Designing a nanobody against a cupin barrel protein

How does a binder grip a surface where aromatic rings sit among carboxylates and polar side chains? Rings offer nonpolar packing, while charged and polar groups are costly to take out of water unless they find new partners. That is the problem posed by our site, on a Cupin 2 conserved barrel domain-containing protein from Gammaproteobacteria.

Here is the target sequence: MSLQNILQTFAVINPNKQVSTEIADSSLYQRLNEDYNSFKGCELVSCYTFDKDWDSWEIHPAGDELVILMSGLVTFVIESGVETRETCLSKPGDYVVVPKGHWHTARLSKSSTVLFITPGEDTQHRSA

And here is the starting binder, a nanobody of 118 residues: QVQLVESGGGLVQPGGSLRLSCVASGFSVRFFAMNWFRQAPGKEREFVAGVRALSGTPYYADSVKGRFTVSRDDAKNTVYLQMNSLKPEDTGVYYCKRLLSKQQDALWGQGTQVTVSS

Computed backbone of the complex, before any changes:
């Protein structure tokens, strides 16, 4: 078994609980769509380092997202109906569940590294 | 390398029409949400219209709904903005933007000027 680093190589968990590795490059999302049956029933395990507030919102209609702080200080802003909720992740291991079908974004106080487990099927974006 | 190049701007009278193009290189527009923004002098960039990843389903700011149509041509790797019934308040620089999942650095084009004036 070869060593991987989640910052460079992401993991896909398929509907049969098998894990594939995927290099985090500019063609990643095309490959996820093409190679995993439009990502139906799959989870993406990804990790990013952010230096700035997100300039867009995301929504995951296929399921809940797990968002785990590895380092730094980040606030997730989650819409729920007409209200928004802010959750600050400040200690390594802090996590939040972003519920299925809820728009969310991130505001950063400093450089932060965050681990995501995302039901990526039909994920959409909108500008802030 | 990746880039977005807008074109089709110009001077037009109120009530006129223009069609803007945003040509992408280095990636396929099909796999990203693609937006149009505009910036009037002295103002912040504001959202105009966009297409969703894959489906290409359009969405619009209230101020342009019914007058503007956004579309995507995957074969030409191009996003269009058809602007009808133009008003002086539509004047500004129009920018194309690629939205990125969980990333801070959006890709922007250089912009194309639209001026609506008699």
């Amino acid at each position: 078994m070869s060593l991987q680093n989640i910052l460079q190589t992401f993991a896909v968990i398929n509907p049969n609980k098998q894990v594939s590795t995927e290099i985090a490059d500019s063609s990643l999302y095309q490959r996820l769509n093409e190679d995993y049956n439009s990502f139906k029933g799959c989870e993406l395990v990804s990790c990013y380092t952010f230096d700035k507030d997100w300039d867009s919102w995301e929504i995951h209609p296929a399921g809940d997202e797990l968002v785990i702080l590895m380092s730094g200080l980040v606030t997730f802003v989650i819409e729920s109906g007409v209200e928004t909720r802010e959750t600050c992740l400040s200690k390594p291991g802090d996590y939040v569940v972003v519920p299925k079908g809820h728009w969310h974004t991130a505001r950063l106080s400093k450089s932060s590294t965050v681990l995501f487990i995302t039901p990526g099927e039909d994920t959409q974006h909108r500008s802030a | 390398q990746v880039q977005l190049v807008e074109s089709g701007g110009g001077l037009v009278q109120p009530g006129g029409s223009l069609r803007l193009s945003c040509v992408a290189s280095g990636f396929s527009v099909r796999f990203f949400a693609m937006n149009w923004f505009r910036q009037a002098p002295g103002k912040e960039r504001e959202f105009v219209a966009g297409v969703r990843a894959l489906s290409g389903t359009p969405y619009y700011a209230d101020s342009v709904k019914g007058r503007f149509t956004v579309s995507r041509d995957d074969a030409k790797n191009t996003v269009y903005l058809q602007m009808n019934s133009l008003k002086p308040e539509d004047t500004g620089v129009y920018y194309c933007k690629r939205l990125l999942s969980k990333q801070q650095d959006a890709l922007w084009g250089q912009g194309t000027q639209v001026t609506v004036s008699s």

Every structure and effect I describe rests on computational prediction, with nothing measured. Each trial makes substitutions in the best nanobody so far, which we call the template. Its three binding loops are CDR1, CDR2 and CDR3.

Trial 1. We begin in CDR3 with Ser101 to Met, and predicted binding is reduced. The serine rests against the target's Tyr29. With methionine, the binder cannot be placed reliably, so we have no new contacts to explain the loss. The starting design remains the template.

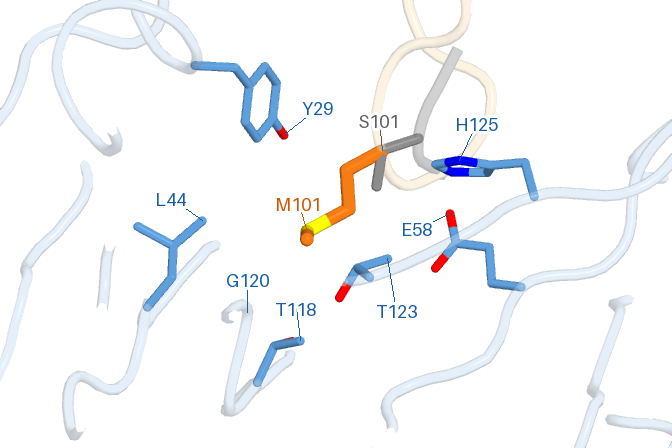
Ser101 to Met near target Tyr29, Glu58, Thr123 and His125, with the old side chain gray, the new one orange and target residues blue. Each close-up shows one of several predicted models, with close polar atoms joined by dashes; only those that persist from model to model count as bonds in the text.

Trial 2. Leu54 to Gly, in CDR2, is expected to enhance affinity. The leucine only grazes target Asn33, and glycine has no lasting contact. The gains appear elsewhere: the backbone of binder Ser28 hydrogen-bonds to target Gln30, while binder Phe32 and Gln103 settle against target Tyr29 and Phe50, respectively. Perhaps less bulk, or a freer backbone, lets the other loops seat better. This becomes the template.

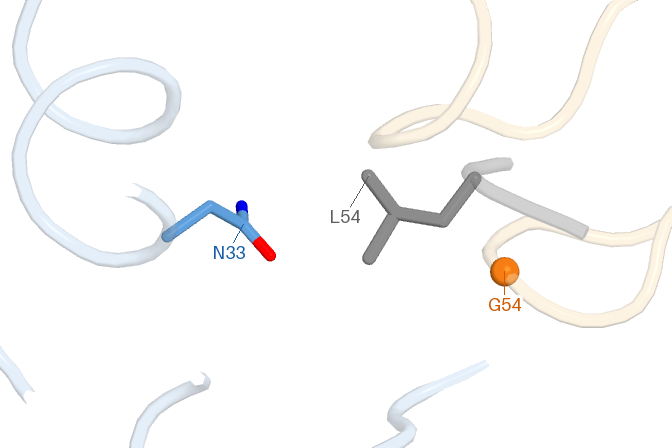
Leu54 to Gly beside target Asn33.

Trial 3. Now we pair Phe31 to Tyr in CDR1 with Gln103 to Asn in CDR3, and predicted binding is improved. Either ring at 31 lies against the target's helical Gln30, Asn33 and Glu34. The shorter amide at 103 gives up target Phe50 and the Asp55 side chain, but keeps its packing on Trp54 and its hydrogen bonds to Ser56 and the Asp55 backbone. It also adds a bond to the target's Ser56 backbone. That may help, though we cannot separate the two substitutions. Both are carried forward.

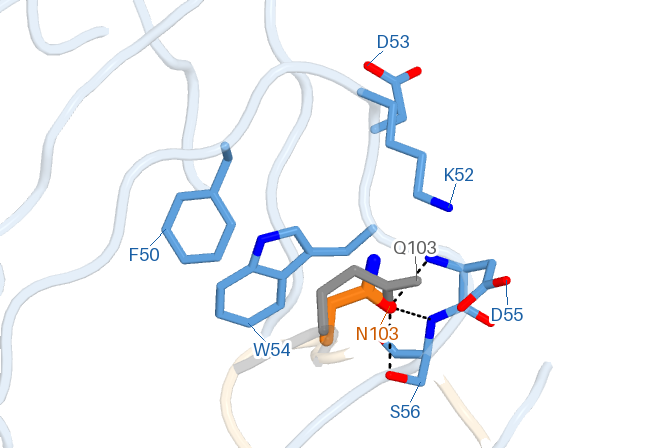
Gln103 to Asn with target Phe50, Trp54, Asp55 and Ser56.

Trial 4. With Lys102 to Tyr, in CDR3, predicted binding is sharply reduced. Consider what lysine does here: its hydrocarbon stem lies among target Tyr48, Phe50, Trp54 and Phe116, and its positive tip forms salt bridges with target Glu58 and Glu65. Tyrosine keeps the aromatic neighbours and hydrogen-bonds to target Glu65 and Thr118, but loses both salt bridges and a backbone bond to Glu58. New polar contacts from binder Lys97 and Ser101 do not compensate. I infer that this pocket favors a positive charge, and the lysine stays.

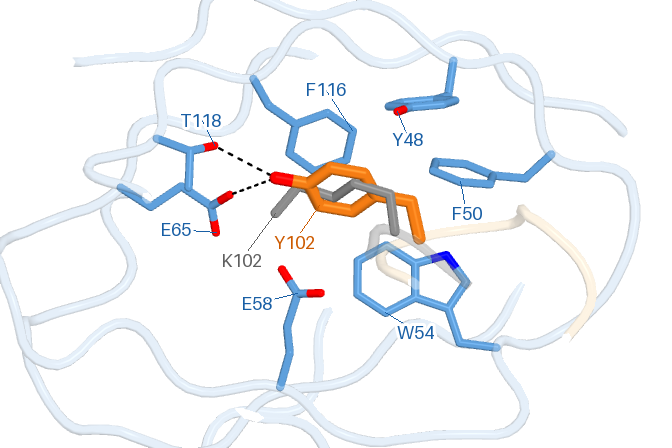
Lys102 to Tyr among target Tyr48, Phe50, Trp54, Glu58, Glu65 and Phe116.

Trial 5. Ser28 to Thr in CDR1, together with Ser101 to His, improves predicted binding. Threonine repeats serine's hydrogen bonds to target Gln30. Histidine stays against target Tyr29 and trades a hydrogen bond to target His125 for packing on both His125 and Thr123. Its ring plausibly fills the space between the target's helix and strand, although this pair cannot assign the credit. The template takes both substitutions.

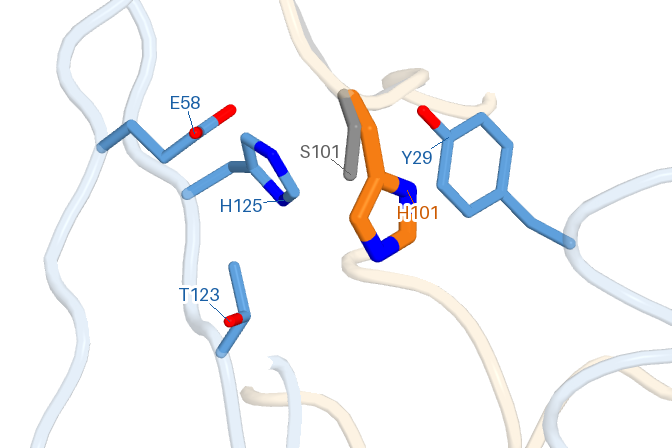
Ser101 to His with target Tyr29, Glu58, Thr123 and His125.

Trial 6. Tyr59 to Trp, in CDR2, leaves predicted binding essentially unchanged. Tyrosine brushes target His125 and Arg126, and the larger indole leans more fully on Arg126. That extra contact apparently brings little net benefit, so we keep the tyrosine.

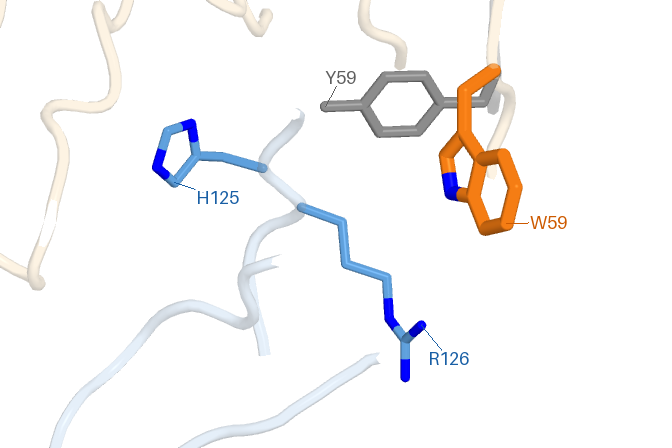
Tyr59 to Trp beside target His125 and Arg126.

Trial 7. Combining Tyr31 to Ile with Lys102 to Ser is expected to reduce affinity greatly. Isoleucine holds target Gln30 and Asn33 but lets go of Glu34. Serine touches target Trp54 and bonds to the Asp55 backbone, leaving the other pocket rings and both salt bridges behind. Binder His101 also shifts from target Thr123 and His125 toward Tyr48 and Glu58. Losing the lysine is a likely cause, given trial 4, but isoleucine may contribute. Neither is kept.

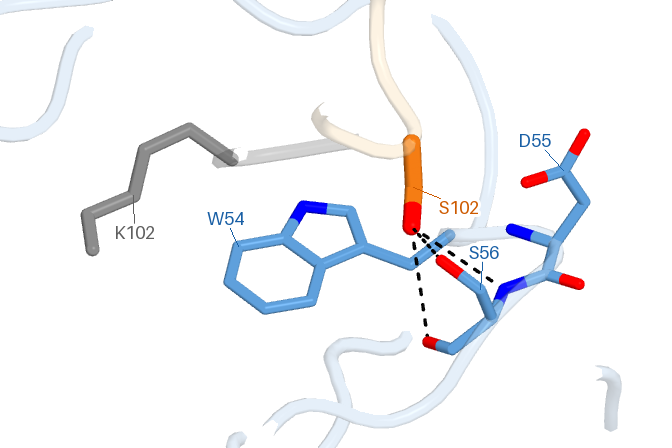
Lys102 to Ser near target Trp54, Asp55 and Ser56, with the old binder laid onto the new pose.

Trial 8. For Asn103 to Asp, predicted binding is about the same. Aspartate has nearly the same shape, and it preserves the packing on target Trp54 and the hydrogen bonds to Ser56 and the Asp55 and Ser56 backbone. It also brings a negative charge close to target Asp55, seemingly at little net cost. The template retains asparagine.

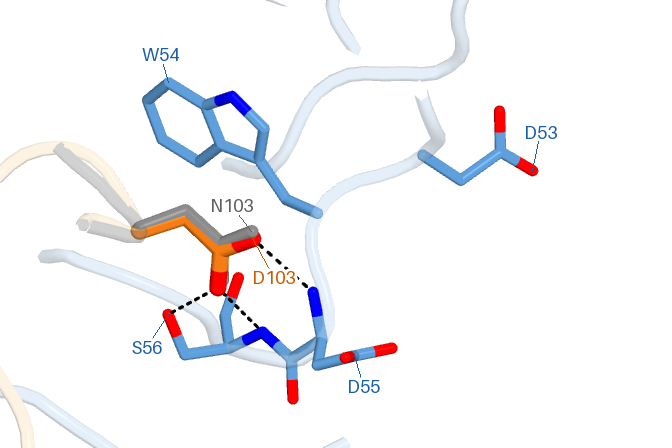
Asn103 to Asp with target Asp53, Trp54, Asp55 and Ser56.

Trial 9. Next come Tyr31 to Asp and, in CDR3, Leu100 to Val; predicted binding is strongly reduced. Of tyrosine's partners on the target helix, aspartate packs only against Asn33, and its charge sits near that of Glu34. Valine meets target Tyr29, where leucine had skimmed target His125. Meanwhile binder Thr28 loses its backbone bond to target Gln30, and binder Phe32 leaves Tyr29. This suggests that CDR1 loosens from the helix, though either substitution could be involved. We discard both.

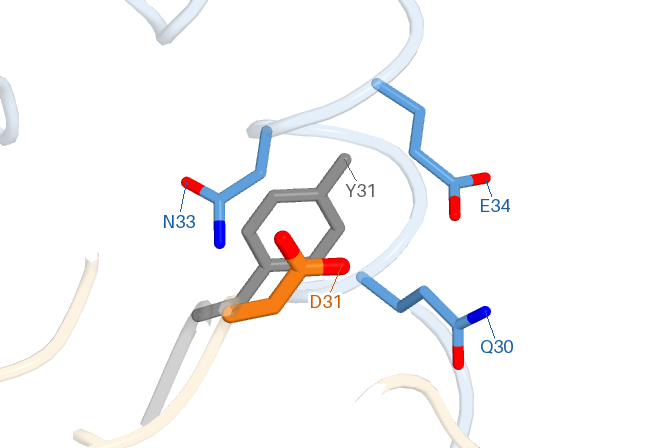
Tyr31 to Asp beside target Gln30, Asn33 and Glu34.

Trial 10. Leu100 to Asn with Asn103 to Tyr brings a large reduction in predicted binding. Position 100 exchanges its light touch on target His125 for a hydrogen bond to target Asp55. The tyrosine abandons target Trp54, Asp55 and Ser56 and lies against Leu28 and Tyr29 instead. Binder Phe37 and Gln104 also lose their respective contacts with target Ser127 and Tyr48. CDR3 appears to rearrange, possibly because the ring cannot fit where asparagine sat. The template stands.

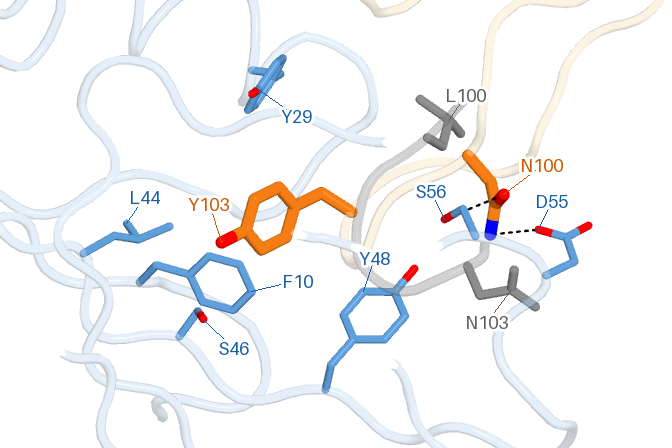
Asn103 to Tyr and Leu100 to Asn near target Tyr29, Tyr48, Asp55 and Ser56, with the old binder laid onto the new pose.

Trial 11. When we make Tyr31 to His and Asn103 to Gln, predicted binding is greatly reduced. Histidine retains only Asn33 on the target helix, and binder Ala33 comes away from target His125. Glutamine preserves asparagine's contacts and even adds packing and a hydrogen bond with target Asp55. So more contacts at one position need not mean a better design. Poorer coverage of the helix may be responsible, but the two effects are entangled, and neither substitution goes forward.

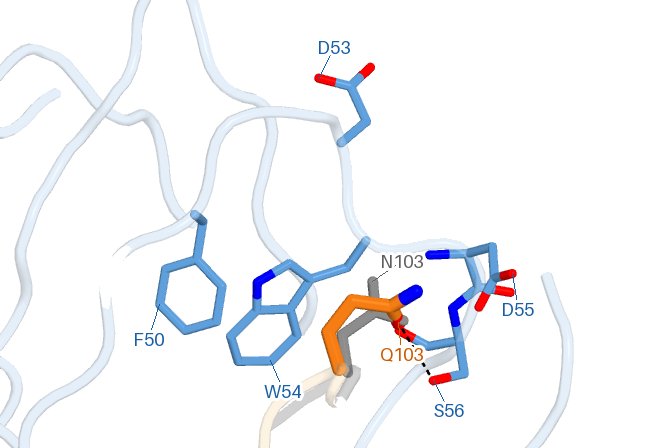
Asn103 to Gln with target Phe50, Trp54, Asp55 and Ser56.

Trial 12. Leu100 to Arg plus Lys102 to Asn is expected to reduce affinity severely. Arginine leaves leucine's spot by target His125 and covers target Phe50 and Trp54, two of the lysine's former partners. Asparagine packs and hydrogen-bonds with target Tyr29 and Tyr48. The salt bridges to target Glu58 and Glu65 are gone, which suggests that a positive charge nearby in the loop is no replacement for one that reaches them. We drop the pair.

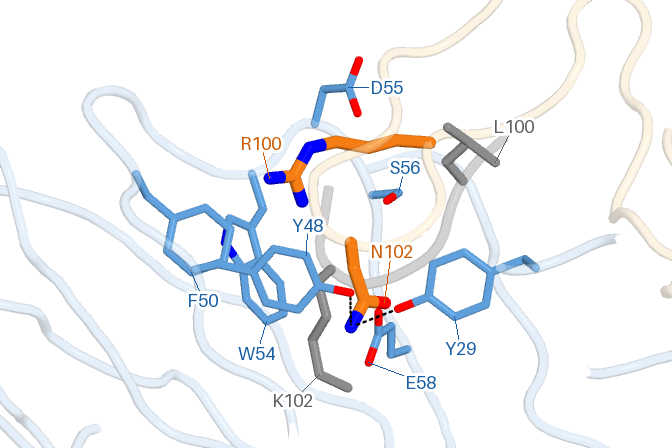
Lys102 to Asn and Leu100 to Arg among target Tyr29, Tyr48, Phe50, Trp54 and Glu58.

Trial 13. Take Leu99 to Gln and Asn103 to Pro, both in CDR3: predicted binding is steeply reduced. In the template, leucine lies against target His125 and Arg126, and asparagine bonds to target Asp55 and Ser56. The variant has no dependable modelled arrangement, so contacts cannot tell us why. Glutamine is more polar than leucine and proline constrains the backbone, and either might disturb the loop. Neither is adopted.

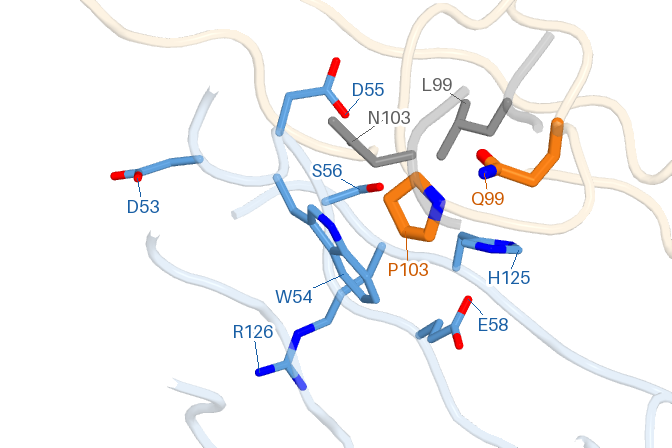
Asn103 to Pro and Leu99 to Gln with target Trp54, Asp55, Ser56, His125 and Arg126.

Trial 14. Thr28 to Tyr, with Gln104 to Met in CDR3, reduces predicted binding. Tyrosine keeps the backbone bond to target Gln30 but replaces the side-chain hydrogen bond with packing. Methionine keeps glutamine's contact with target Tyr48 and adds Phe50. Elsewhere, binder Lys102 gains packing on target Glu58, while binder Phe32 loses target Tyr29. The losses along the helix may outweigh the added packing, and the template stays as it is.

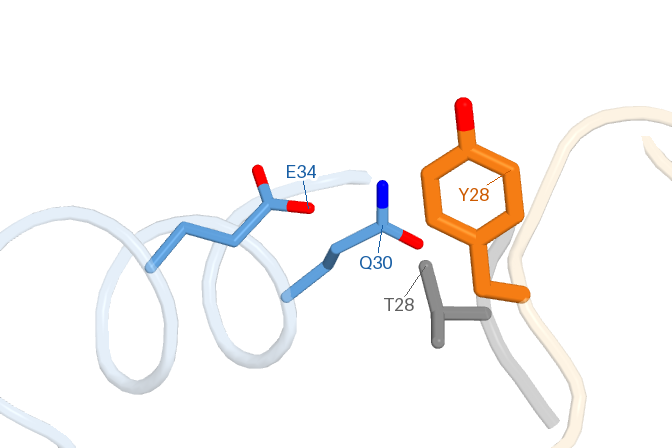
Thr28 to Tyr beside target Gln30 and Glu34.

Trial 15. Asn103 to Val is expected to reduce affinity. Valine sits against target Trp54, Asp55 and Ser56 but makes none of asparagine's hydrogen bonds. Binder Lys97 gains a salt bridge to target Asp55, and binder Gln104 reaches target Phe50, without making up the difference. A branched, nonpolar group probably suits this polar stretch poorly, covering groups it cannot bond with. We set it aside.

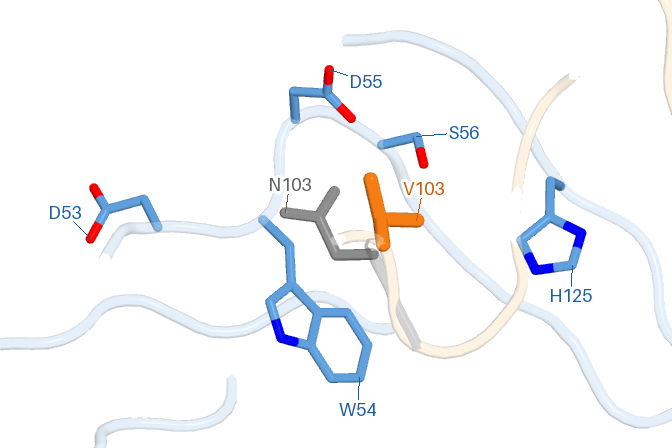
Asn103 to Val with target Trp54, Asp55, Ser56 and His125.

Trial 16. After Ala53 to Tyr, in CDR2, predicted binding is effectively unchanged. The backbone hydrogen bond to target Gln124 persists, and tyrosine adds packing on target Asn33, Asp122 and Gln124, plus a hydrogen bond to Asn33. The contacts do not explain why this brings no gain. Alanine remains in the template.

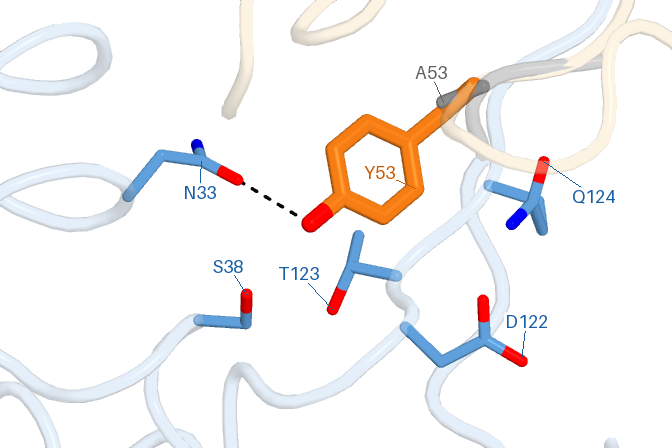
Ala53 to Tyr among target Asn33, Asp122 and Gln124.

Trial 17. With His101 to Thr, predicted binding is reduced. Threonine behaves like the original serine, touching target Tyr29 and hydrogen-bonding to His125, while the ring's packing on target Thr123 and His125 disappears. This single substitution supports the idea that histidine contributed in trial 5. Since methionine also fared poorly here, shape probably matters more than size alone. We keep histidine.

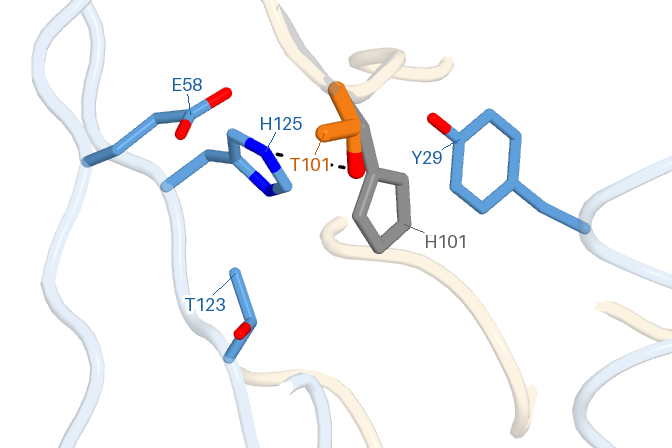
His101 to Thr with target Tyr29, Glu58, Thr123 and His125.

Trial 18. Arg52 to Gly in CDR2, together with Asn103 to Gly, is expected to enhance affinity. Arginine only grazes target Trp103 and Gln124, and its replacement just brushes Gln124. Glycine at binder position 103 gives up the hydrogen bonds and merely skims target Trp54, Asp55 and Ser56. Binder Asp105 gains a salt bridge with target Lys52, while binder His101 loses target Thr123. These contacts hardly account for the improvement; either glycine might relieve crowding or backbone strain. Both enter the template.

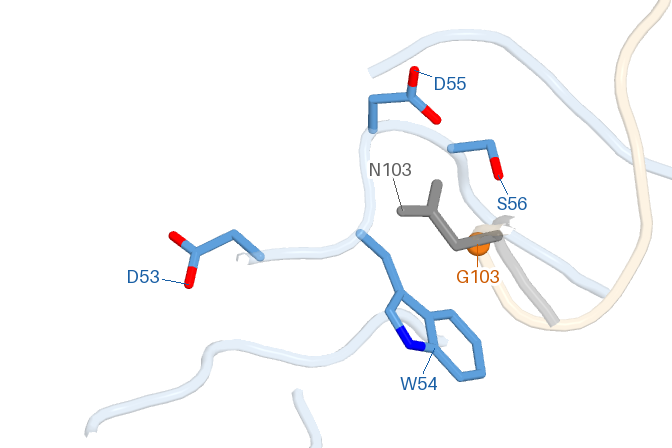
Asn103 to Gly with target Asp53, Trp54, Asp55 and Ser56.

That template is our best design overall. It carries Ser28 to Thr, Phe31 to Tyr, Arg52 to Gly, Leu54 to Gly, Ser101 to His and Gln103 to Gly. Its predicted binding is greatly improved over the start, and its interface is modelled with confidence.

Here is its sequence: QVQLVESGGGLVQPGGSLRLSCVASGFTVRYFAMNWFRQAPGKEREFVAGVGAGSGTPYYADSVKGRFTVSRDDAKNTVYLQMNSLKPEDTGVYYCKRLLHKGQDALWGQGTQVTVSS

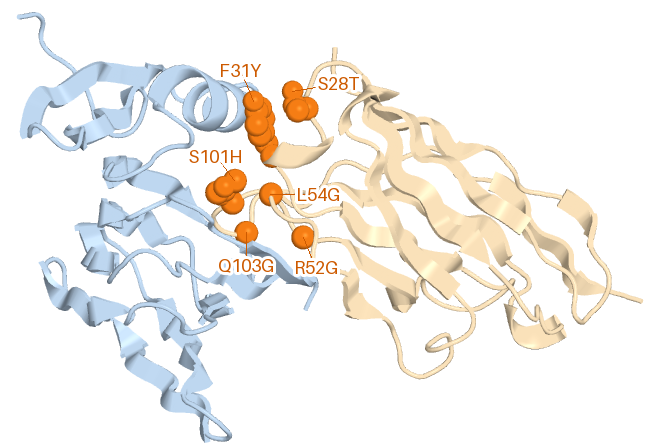
The whole final complex, with the target pale blue, the binder pale orange and side chains that differ from the start as orange spheres.

So what does this target want from a binder? Most clearly, the predictions favor lysine at binder position 102, with its stem among the target's aromatic rings and its charge against target Glu58 and Glu65. Beside it, they favor histidine at 101, spanning target Tyr29 and His125. Along the target helix, they favor a small hydroxyl side chain at binder position 28 and a ring such as tyrosine at 31, supported by binder Phe32. The target strand from His125 to Ser127 is held by binder Ala33, Phe37, Tyr59 and Leu99 through packing, and by Asn35 and Lys97 through hydrogen bonds, though most of these positions were never varied.

Elsewhere, the predictions lean toward small residues: glycine at binder position 54, and glycines at 52 and 103, which were tested only together. Asparagine and aspartate are also accommodated at 103, whereas valine is disfavored, as are the pairs that put tyrosine or proline there. Larger rings at 53 and 59 bring no predicted gain. Above all, the predictions argue against giving up the lysine's salt bridges and, on the evidence of paired substitutions, against smaller or acidic residues at 31 that uncover the target helix.